A nanobody against protein Apl

The binder covers a surface of protein Apl made of helices, a short strand near the amino terminus and the adjoining loops. Aliphatic and aromatic side chains lie there among charged residues and exposed backbone groups.

The target sequence is MASEIAIIKVPAPIVTLQQFAELEGVSERTAYRWTTGDNPCVPIEPRTIRKGCKKAGGPIRIYYARWKEEQLRKALGHSRFQLVIGA

The starting nanobody is EVQLVESGGGLVQAGESLRLSCAASGSTSNIQVWGWYRQPPGKQREGVAAIIEEDQLSYAESVKGRFAISKANAKNTVYLQMNSLRPEDTAVYYCKVLKGINLYWGQGTQVTVSS

Predicted complex (target, then binder):
């Protein structure tokens, strides 16, 4: 008989900054700080620096499924959960 | 900043029950995981039970069916009901929360189960 395992649903493997903020219940300013601030700790897709600009532009796209799994592993101290992508 | 205070530990006989409490204060909104860890004598800290995203429960295999985690939202308090206690459940039990990118820990409460 299979053991019961917590099922954690995420909407997509990669999400926008706005989606991330909504999913994690933080302000977009906080989400921006975690992805592109002085000490970023949430992984994003690389972005390009446009000609004539000092910093990378374009939308922030977050490796959400990867990051969420890592956060849950830290918080639970065991691997008795499964991430499921989509509805 | 979240502060956590555990209570309810003590000395009990094998087969008895205890209920641990963890009261949270400070910035307690938007907590993703509420949980319990324990550190048995001479061993590393191990996860025991957690509430994930307010609705998913996770238990270590060694406590499943004997322990139950619950939360009183109005009191910002999480509980661990420990039934059918065994000597191997002897440990310091720690409350823990994940808020955003940060983990917060309580100071721990001792549970000793004698045979």
């Amino acid at each position: 008989m299979a053991s019961e395992i917590a099922i954690i649903k995420v909407p997509a493997p990669i999400v926008t900054l706005q989606q991330f903020a909504e999913l994690e219940g933080v302000s977009e300013r906080t989400a921006y700080r975690w992805t592109t601030g002085d000490n970023p700790c949430v992984p994003i897709e690389p972005r390009t620096i446009r000609k004539g600009c000092k910093k990378a532009g374009g939308p922030i796209r977050i490796y959400y499924a990867r990051w969420k799994e890592e956060q849950l592993r830290k918080a639970l101290g065991h691997s008795r959960f499964q991430l499921v992508i989509g509805a | 900043e979240v502060q956590l205070v555990e209570s309810g530990g003590g000395l009990v006989q094998a087969g008895e029950s205890l209920r641990l409490s963890c009261a949270a204060s400070g910035s307690t909104s938007n907590i993703q995981v509420w949980g319990w860890y324990r550190q048995p004598p001479g061993k590393q800290r191990e996860g025991v039970a957690a509430i994930i995203e307010e609705d998913q429960l996770s238990y270590a295999e060694s406590v499943k069916g004997r322990f139950a985690i619950s939360k009183a939202n109005a009191k910002n308090t999480v509980y661990l009901q420990m039934n059918s206690l065994r000597p191997e459940d002897t440990a310091v039990y720690y409350c823990k929360v994940l808020k955003g990118i940060n983990l917060y820990w309580g100071q721990g409460t001792q549970v000793t189960v004698s045979s």

Residues are numbered sequentially along each chain, not by an antibody scheme. All structures and binding effects here are computed, and however plausible, none has been measured. Mutations are always in the binder, and each design is built on and compared with the best design so far.

The first design changes Glu54 to Asp and Gln56 to Glu in CDR2. Glu54 has no steady partner, while Gln56 lies against target Ile7 and Ile8 and hydrogen-bonds to the Ile7 backbone. When it comes to this pair, predicted binding stays about where it was. Asp54 remains free, and the similarly shaped Glu56 keeps the old contacts and adds target Ala6. Neither mutation is kept.

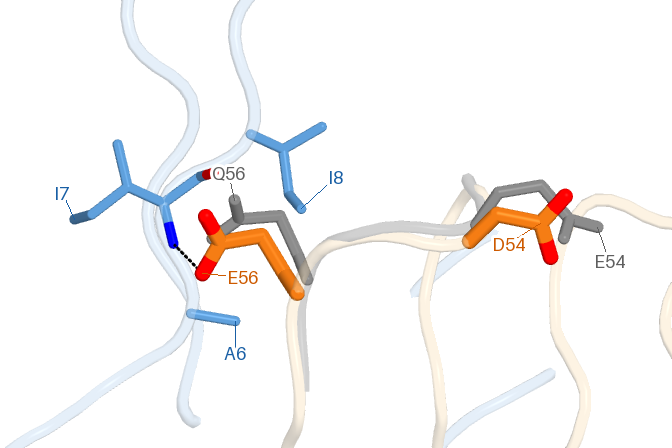
Gln56 to Glu and Glu54 to Asp near target Ala6, Ile7 and Ile8, with old side chains gray, new ones orange and target residues blue. Each close-up shows one of several predicted models, with close polar atoms joined by dashes; the description keeps to bonds found in a majority of the models.

The next design changes Val33 to Trp, at a CDR1 contact with target Ala75, and Gln56 to Leu, beside the target's strand. With these, predicted binding comes out far weaker. No reliable pose emerges. Tryptophan may crowd the helix, and leucine cannot make glutamine's side-chain hydrogen bonds.

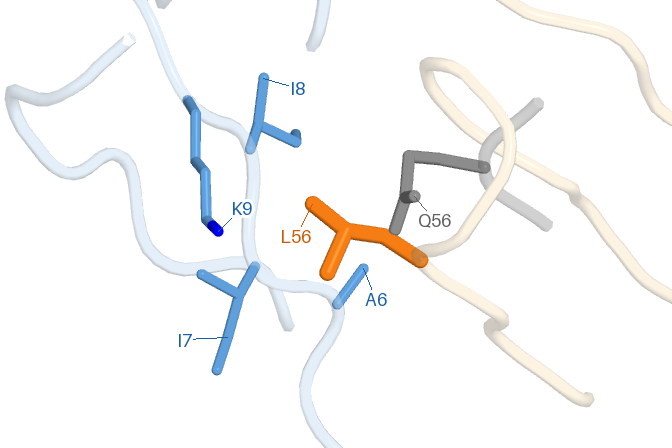
Gln56 to Leu beside target Ile7 and Ile8.

Gln56 to Tyr is then paired with Ser58 to Leu, replacing CDR2 residues that hydrogen-bond to the backbone of target Ile7 and Arg80, respectively. For this variant, the modelled interface binds worse. Its pose is uncertain, but bulkier groups may obstruct the approach to the target's backbone.

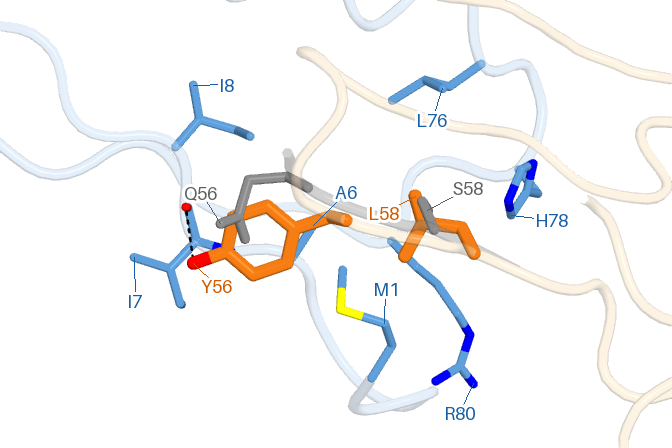
Gln56 to Tyr and Ser58 to Leu near target Ile7, Ile8 and Arg80.

Val33 to Phe and CDR3's Leu103 to Trp replace residues that both rest on target Ala75. As long as both are included, the binder is expected to fall far behind. It finds no dependable placement, perhaps because the rings cannot fit so close to the helix.

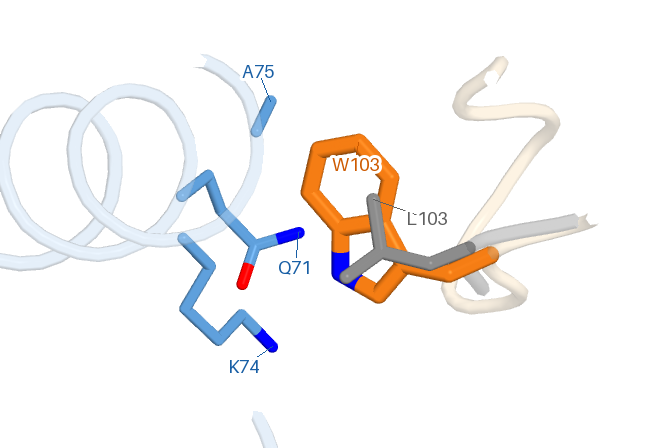
Leu103 to Trp, laid onto the earlier pose, by target Gln71, Lys74 and Ala75.

Asn30 to Thr alters a CDR1 residue bonded to the backbone of target Glu24 and Gly25. Glu53 to Tyr alters a CDR2 residue that forms a salt bridge with target Lys68, close to the like-charged Glu24. The predicted effect is strongly unfavorable. The pose is unresolved, though losing the bridge may cost more than easing the repulsion gains.

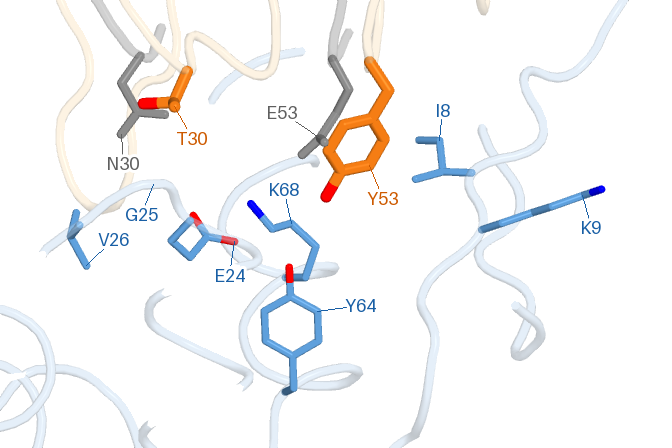
Glu53 to Tyr and Asn30 to Thr near target Glu24, Gly25 and Lys68.

Glu53 to Asp shortens the partner of target Lys68, and Ile101 to Leu reshapes a CDR3 contact with target Trp34 and Cys41. Now predicted binding gets worse. Without a trustworthy pose the cause is open, but reach and branching may matter even when charge and hydrophobicity are preserved.

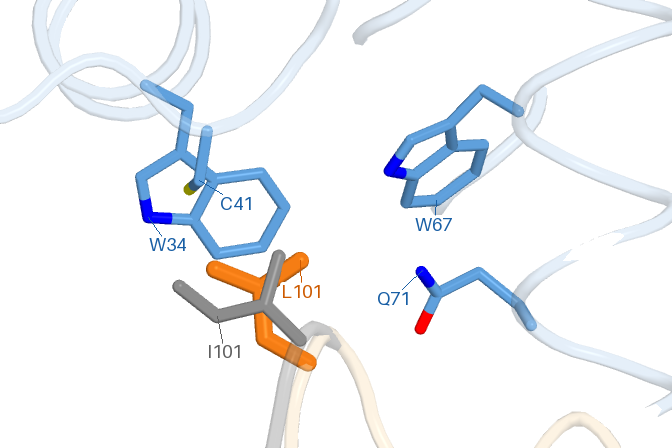
Ile101 to Leu near target Trp34, Cys41 and Trp67.

Gln56 to Lys and Ile101 to Pro revisit the contacts with the target's strand and its Trp34 patch. With this pair, computed binding is about equal to the best design so far. Lys56 still lies on target Ile7 and Ile8, without the hydrogen bond. Pro101 keeps the old packing and adds a backbone hydrogen bond to target Lys74, while binder Glu61 loses its salt bridge with target Arg80. Gains and losses may cancel, and the starting design stays.

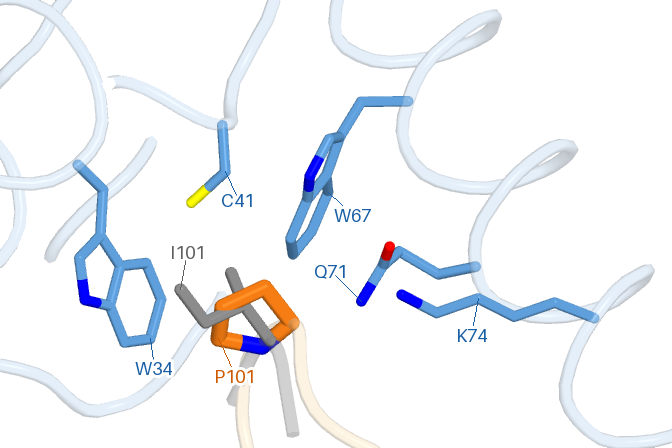
Ile101 to Pro near target Trp34, Cys41 and Lys74.

Leu98 to Asp and Leu103 to Asp replace CDR3 leucines covering target Ala75, with Leu98 also touching target Gln71. For this variant, the interface is predicted to bind far worse. No convincing complex forms, probably because burying carboxylates against a methyl group is costly.

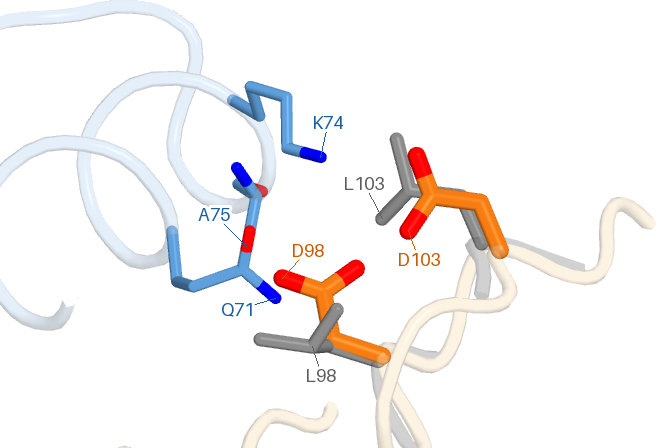
Leu98 to Asp and Leu103 to Asp, laid onto the earlier pose, by target Gln71, Lys74 and Ala75.

Leu57 to Phe enlarges a CDR2 residue that only grazes target Ala6, and Leu98 to Arg puts a positive charge by target Gln71 and Ala75. So mutated, the binder is expected to underperform by a wide margin. Its position is undetermined, but the nonpolar contact at 98 may suit neither charge.

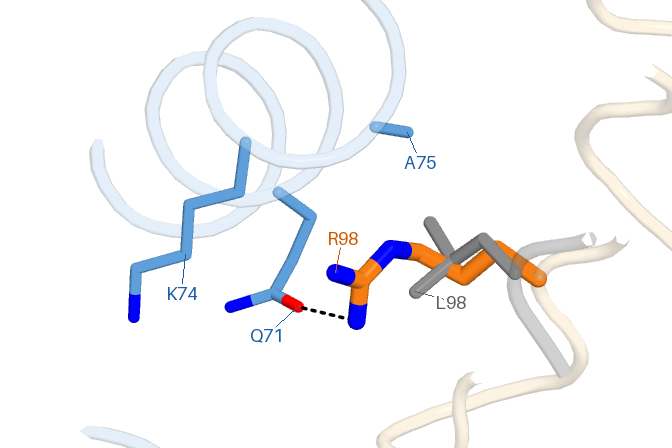
Leu98 to Arg by target Gln71, Lys74 and Ala75.

Gly100 to Arg changes a CDR3 residue whose backbone bonds to target Gln71, and Ile101 to Leu again alters the contact with target Trp34 and Cys41. The computed effect is highly unfavorable. No pose can be trusted, although a long, charged side chain may fit this aromatic neighborhood poorly.

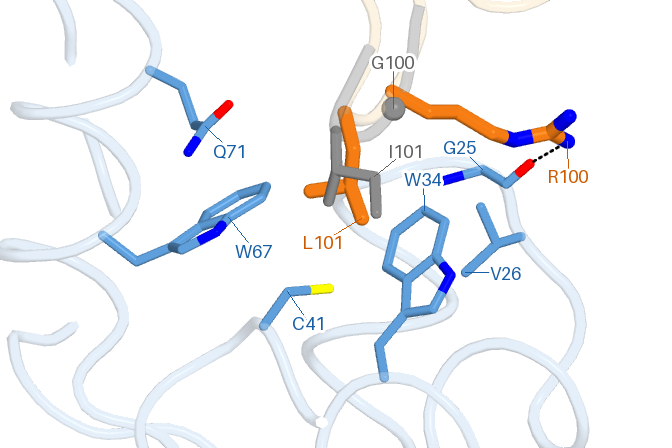
Gly100 to Arg and Ile101 to Leu near target Trp34, Trp67 and Gln71.

Val33 to Met lengthens a contact with target Ala75, while Glu53 to Tyr removes the charge facing target Lys68. Here predicted binding gets much worse. The pose is again unsettled, and crowding, the missing salt bridge or both could be responsible.

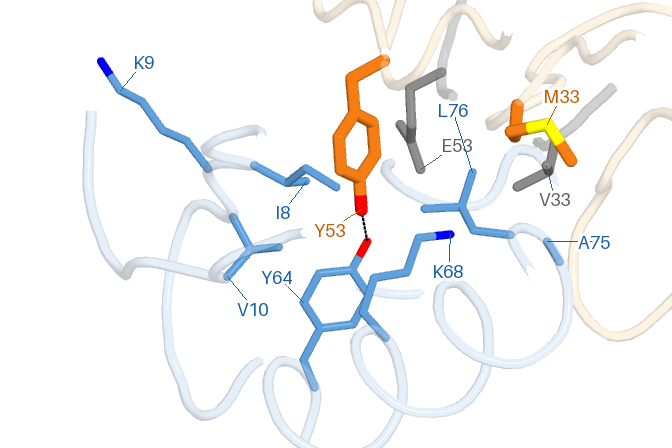
Glu53 to Tyr and Val33 to Met near target Lys68, Ala75 and Leu76.

Gln32 to Lys changes a CDR1 residue bonded to the backbone of target Glu24, and Asn102 to Asp a CDR3 residue with no lasting contact. With these, predicted binding comes out stronger. Lys32 keeps the bond and also packs against Glu24, where a positive charge is plausibly welcome, while Asp102 stays free. Binder Asn30 loses its hold on target Gly25, and binder Gly100 its bond to target Gln71. This becomes the best design so far, and both mutations carry forward.

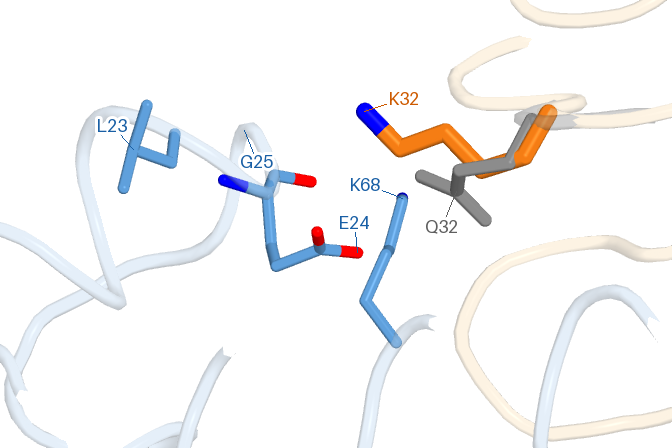
Gln32 to Lys beside target Leu23, Glu24 and Gly25.

Lys32 to Gln reverses the change at target Glu24, and Gln56 to Glu returns an acid to the contact with target Ile7 and Ile8. For this variant, the modelled interface binds worse. Gln32 only brushes target Glu24 and Lys68, whereas Glu56 keeps the strand contacts. Since Glu56 was tolerated earlier, losing the lysine is the likelier cause.

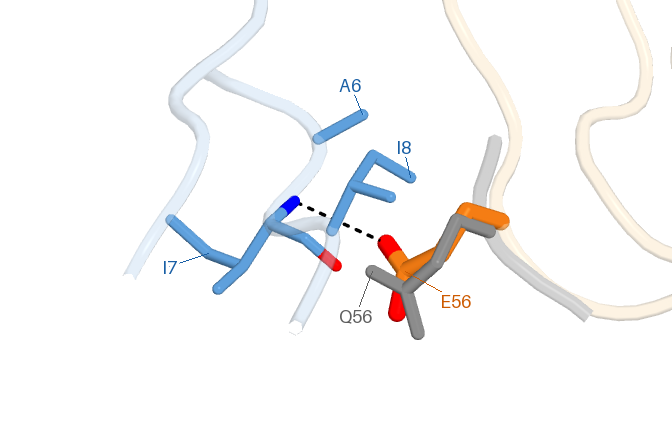
Gln56 to Glu beside target Ala6, Ile7 and Ile8.

Lys32 to His replaces the partner of target Glu24, and Lys96 to Trp a CDR3 residue resting on target Ala75. As long as both are present, the binder is expected to trail badly. No clear pose results. Histidine lacks lysine's reach and steady charge, and tryptophan may be too large.

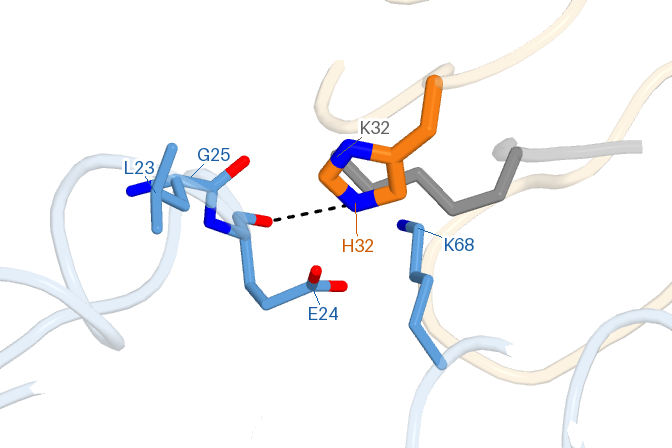
Lys32 to His near target Glu24 and Lys68.

Lys32 to Arg keeps a positive charge by target Glu24, while Leu98 to Asp puts an acid against target Ala75. The predicted effect is severely unfavorable. There is no reliable pose, and because Asp98 also featured in an earlier large loss, arginine cannot be judged separately.

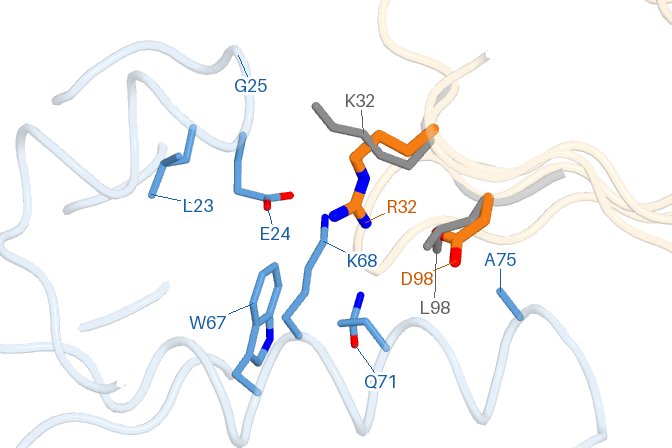
Lys32 to Arg and Leu98 to Asp, laid onto the earlier pose, near target Glu24, Gln71 and Ala75.

Val33 to Ile and Leu103 to Ser enlarge one contact with target Ala75 and shrink another. This time predicted binding gets worse. Ile33 only skims target Leu72 and Ala75, Ser103 has no steady partner, and framework Tyr37 loses contacts with target Lys74, Ala75 and Leu76. The binder seems to sit less snugly on the helix.

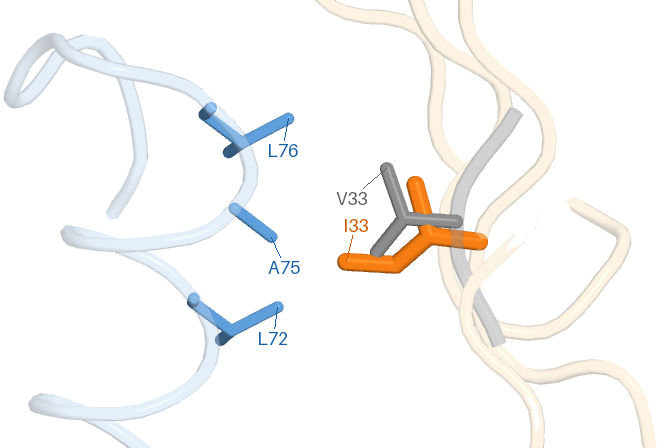
Val33 to Ile near target Leu72, Ala75 and Leu76.

Asn30 to Asp replaces an amide bonded to the backbone of target Glu24, and Leu103 to Asn makes a contact with target Ala75 polar. With these, computed binding comes out weaker. Both new residues hardly reach the target, and binder Tyr37 again loses contacts. Aspartate cannot donate a side-chain hydrogen bond, and asparagine probably covers alanine poorly.

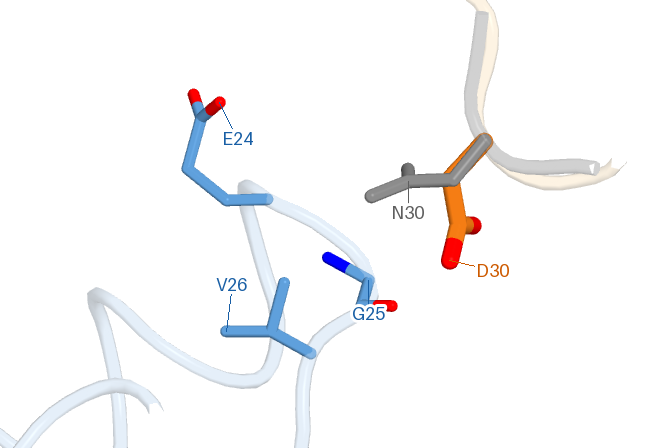
Asn30 to Asp near target Glu24, Gly25 and Val26.

Asn30 to Gly and Glu53 to Leu remove the polar groups facing the backbone of target Glu24 and the charge of target Lys68. For this variant, the interface is predicted to bind far worse. The pose is indeterminate, possibly because these anchors help to orient the binder.

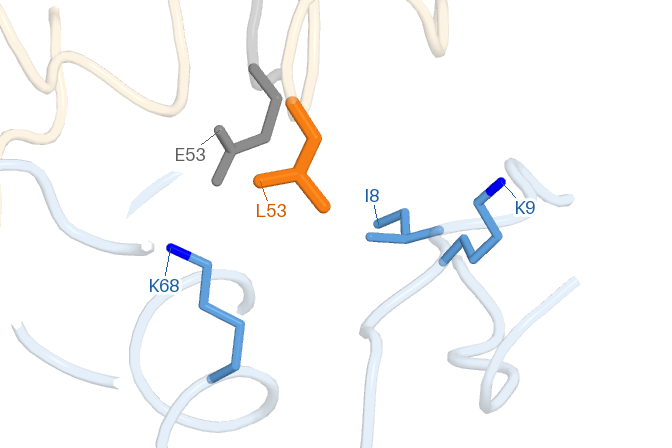
Glu53 to Leu near target Ile8, Lys9 and Lys68.

Lys96 to His changes a contact with target Ala75, and Gly100 to Val adds a side chain where glycine now scarcely touches target Trp34 and Gln71. With both included, the binder is expected to outbind the best design so far by a wide margin. His96 still rests on Ala75, and Val100 packs against target Trp34 and Trp67. Binder Asn30 regains target Gly25, though binder Tyr37 and Tyr59 give up backbone bonds. Filling the space by the tryptophans is a likely reason, but neither mutation is tested alone. Both are kept.

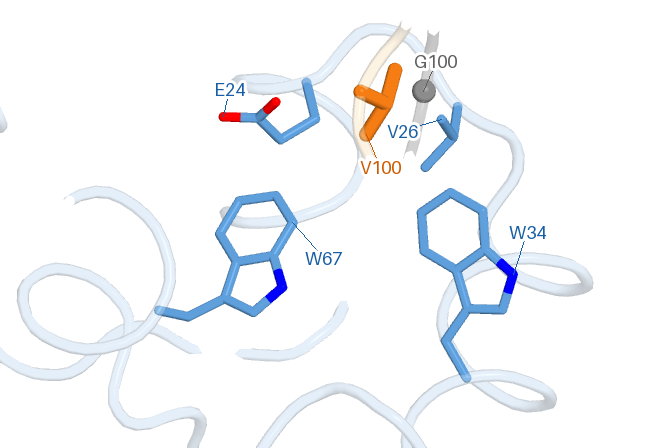
Gly100 to Val near target Trp34 and Trp67.

This is the best design overall, with predicted binding far stronger than at the start and a confidently modelled interface. It carries Gln32 to Lys, Lys96 to His, Gly100 to Val and Asn102 to Asp.

Its sequence is EVQLVESGGGLVQAGESLRLSCAASGSTSNIKVWGWYRQPPGKQREGVAAIIEEDQLSYAESVKGRFAISKANAKNTVYLQMNSLRPEDTAVYYCHVLKVIDLYWGQGTQVTVSS

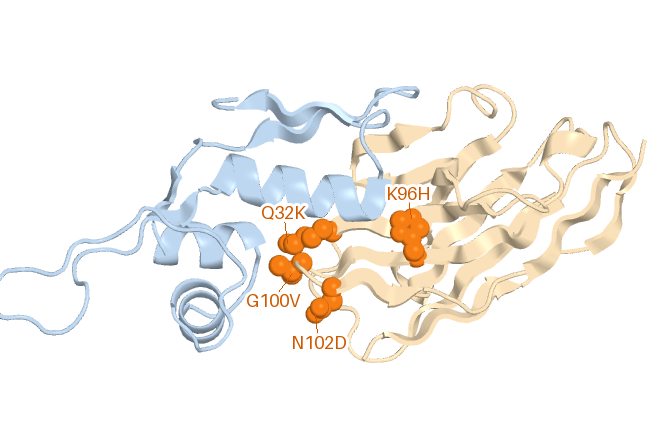
The final complex, with the target pale blue, the binder pale orange and side chains that differ from the start as orange spheres.

The predictions favor a close, largely nonpolar fit around target Ala75, supplied by binder Val33, Leu98 and Leu103 alongside His96 and Tyr37. Target Trp34 and Trp67 appear to want compact hydrophobic partners such as Val100 and Ile101. Around these patches, the favored binder has Asn30 at the backbone of target Gly25, Lys32 at target Glu24, Glu53 at target Lys68 and Ser58 at target Arg80. Binder Ile52 covers target Ile8 and Leu76, and position 56 accepts a long, flexible, polar side chain along the strand.

Because mutations come in pairs, individual blame remains an inference. Still, the predictions argue against enlarging Val33, placing tryptophan at 96 or 103, putting charged or small polar residues in place of Leu98 or Leu103, and shortening or neutralizing Glu53.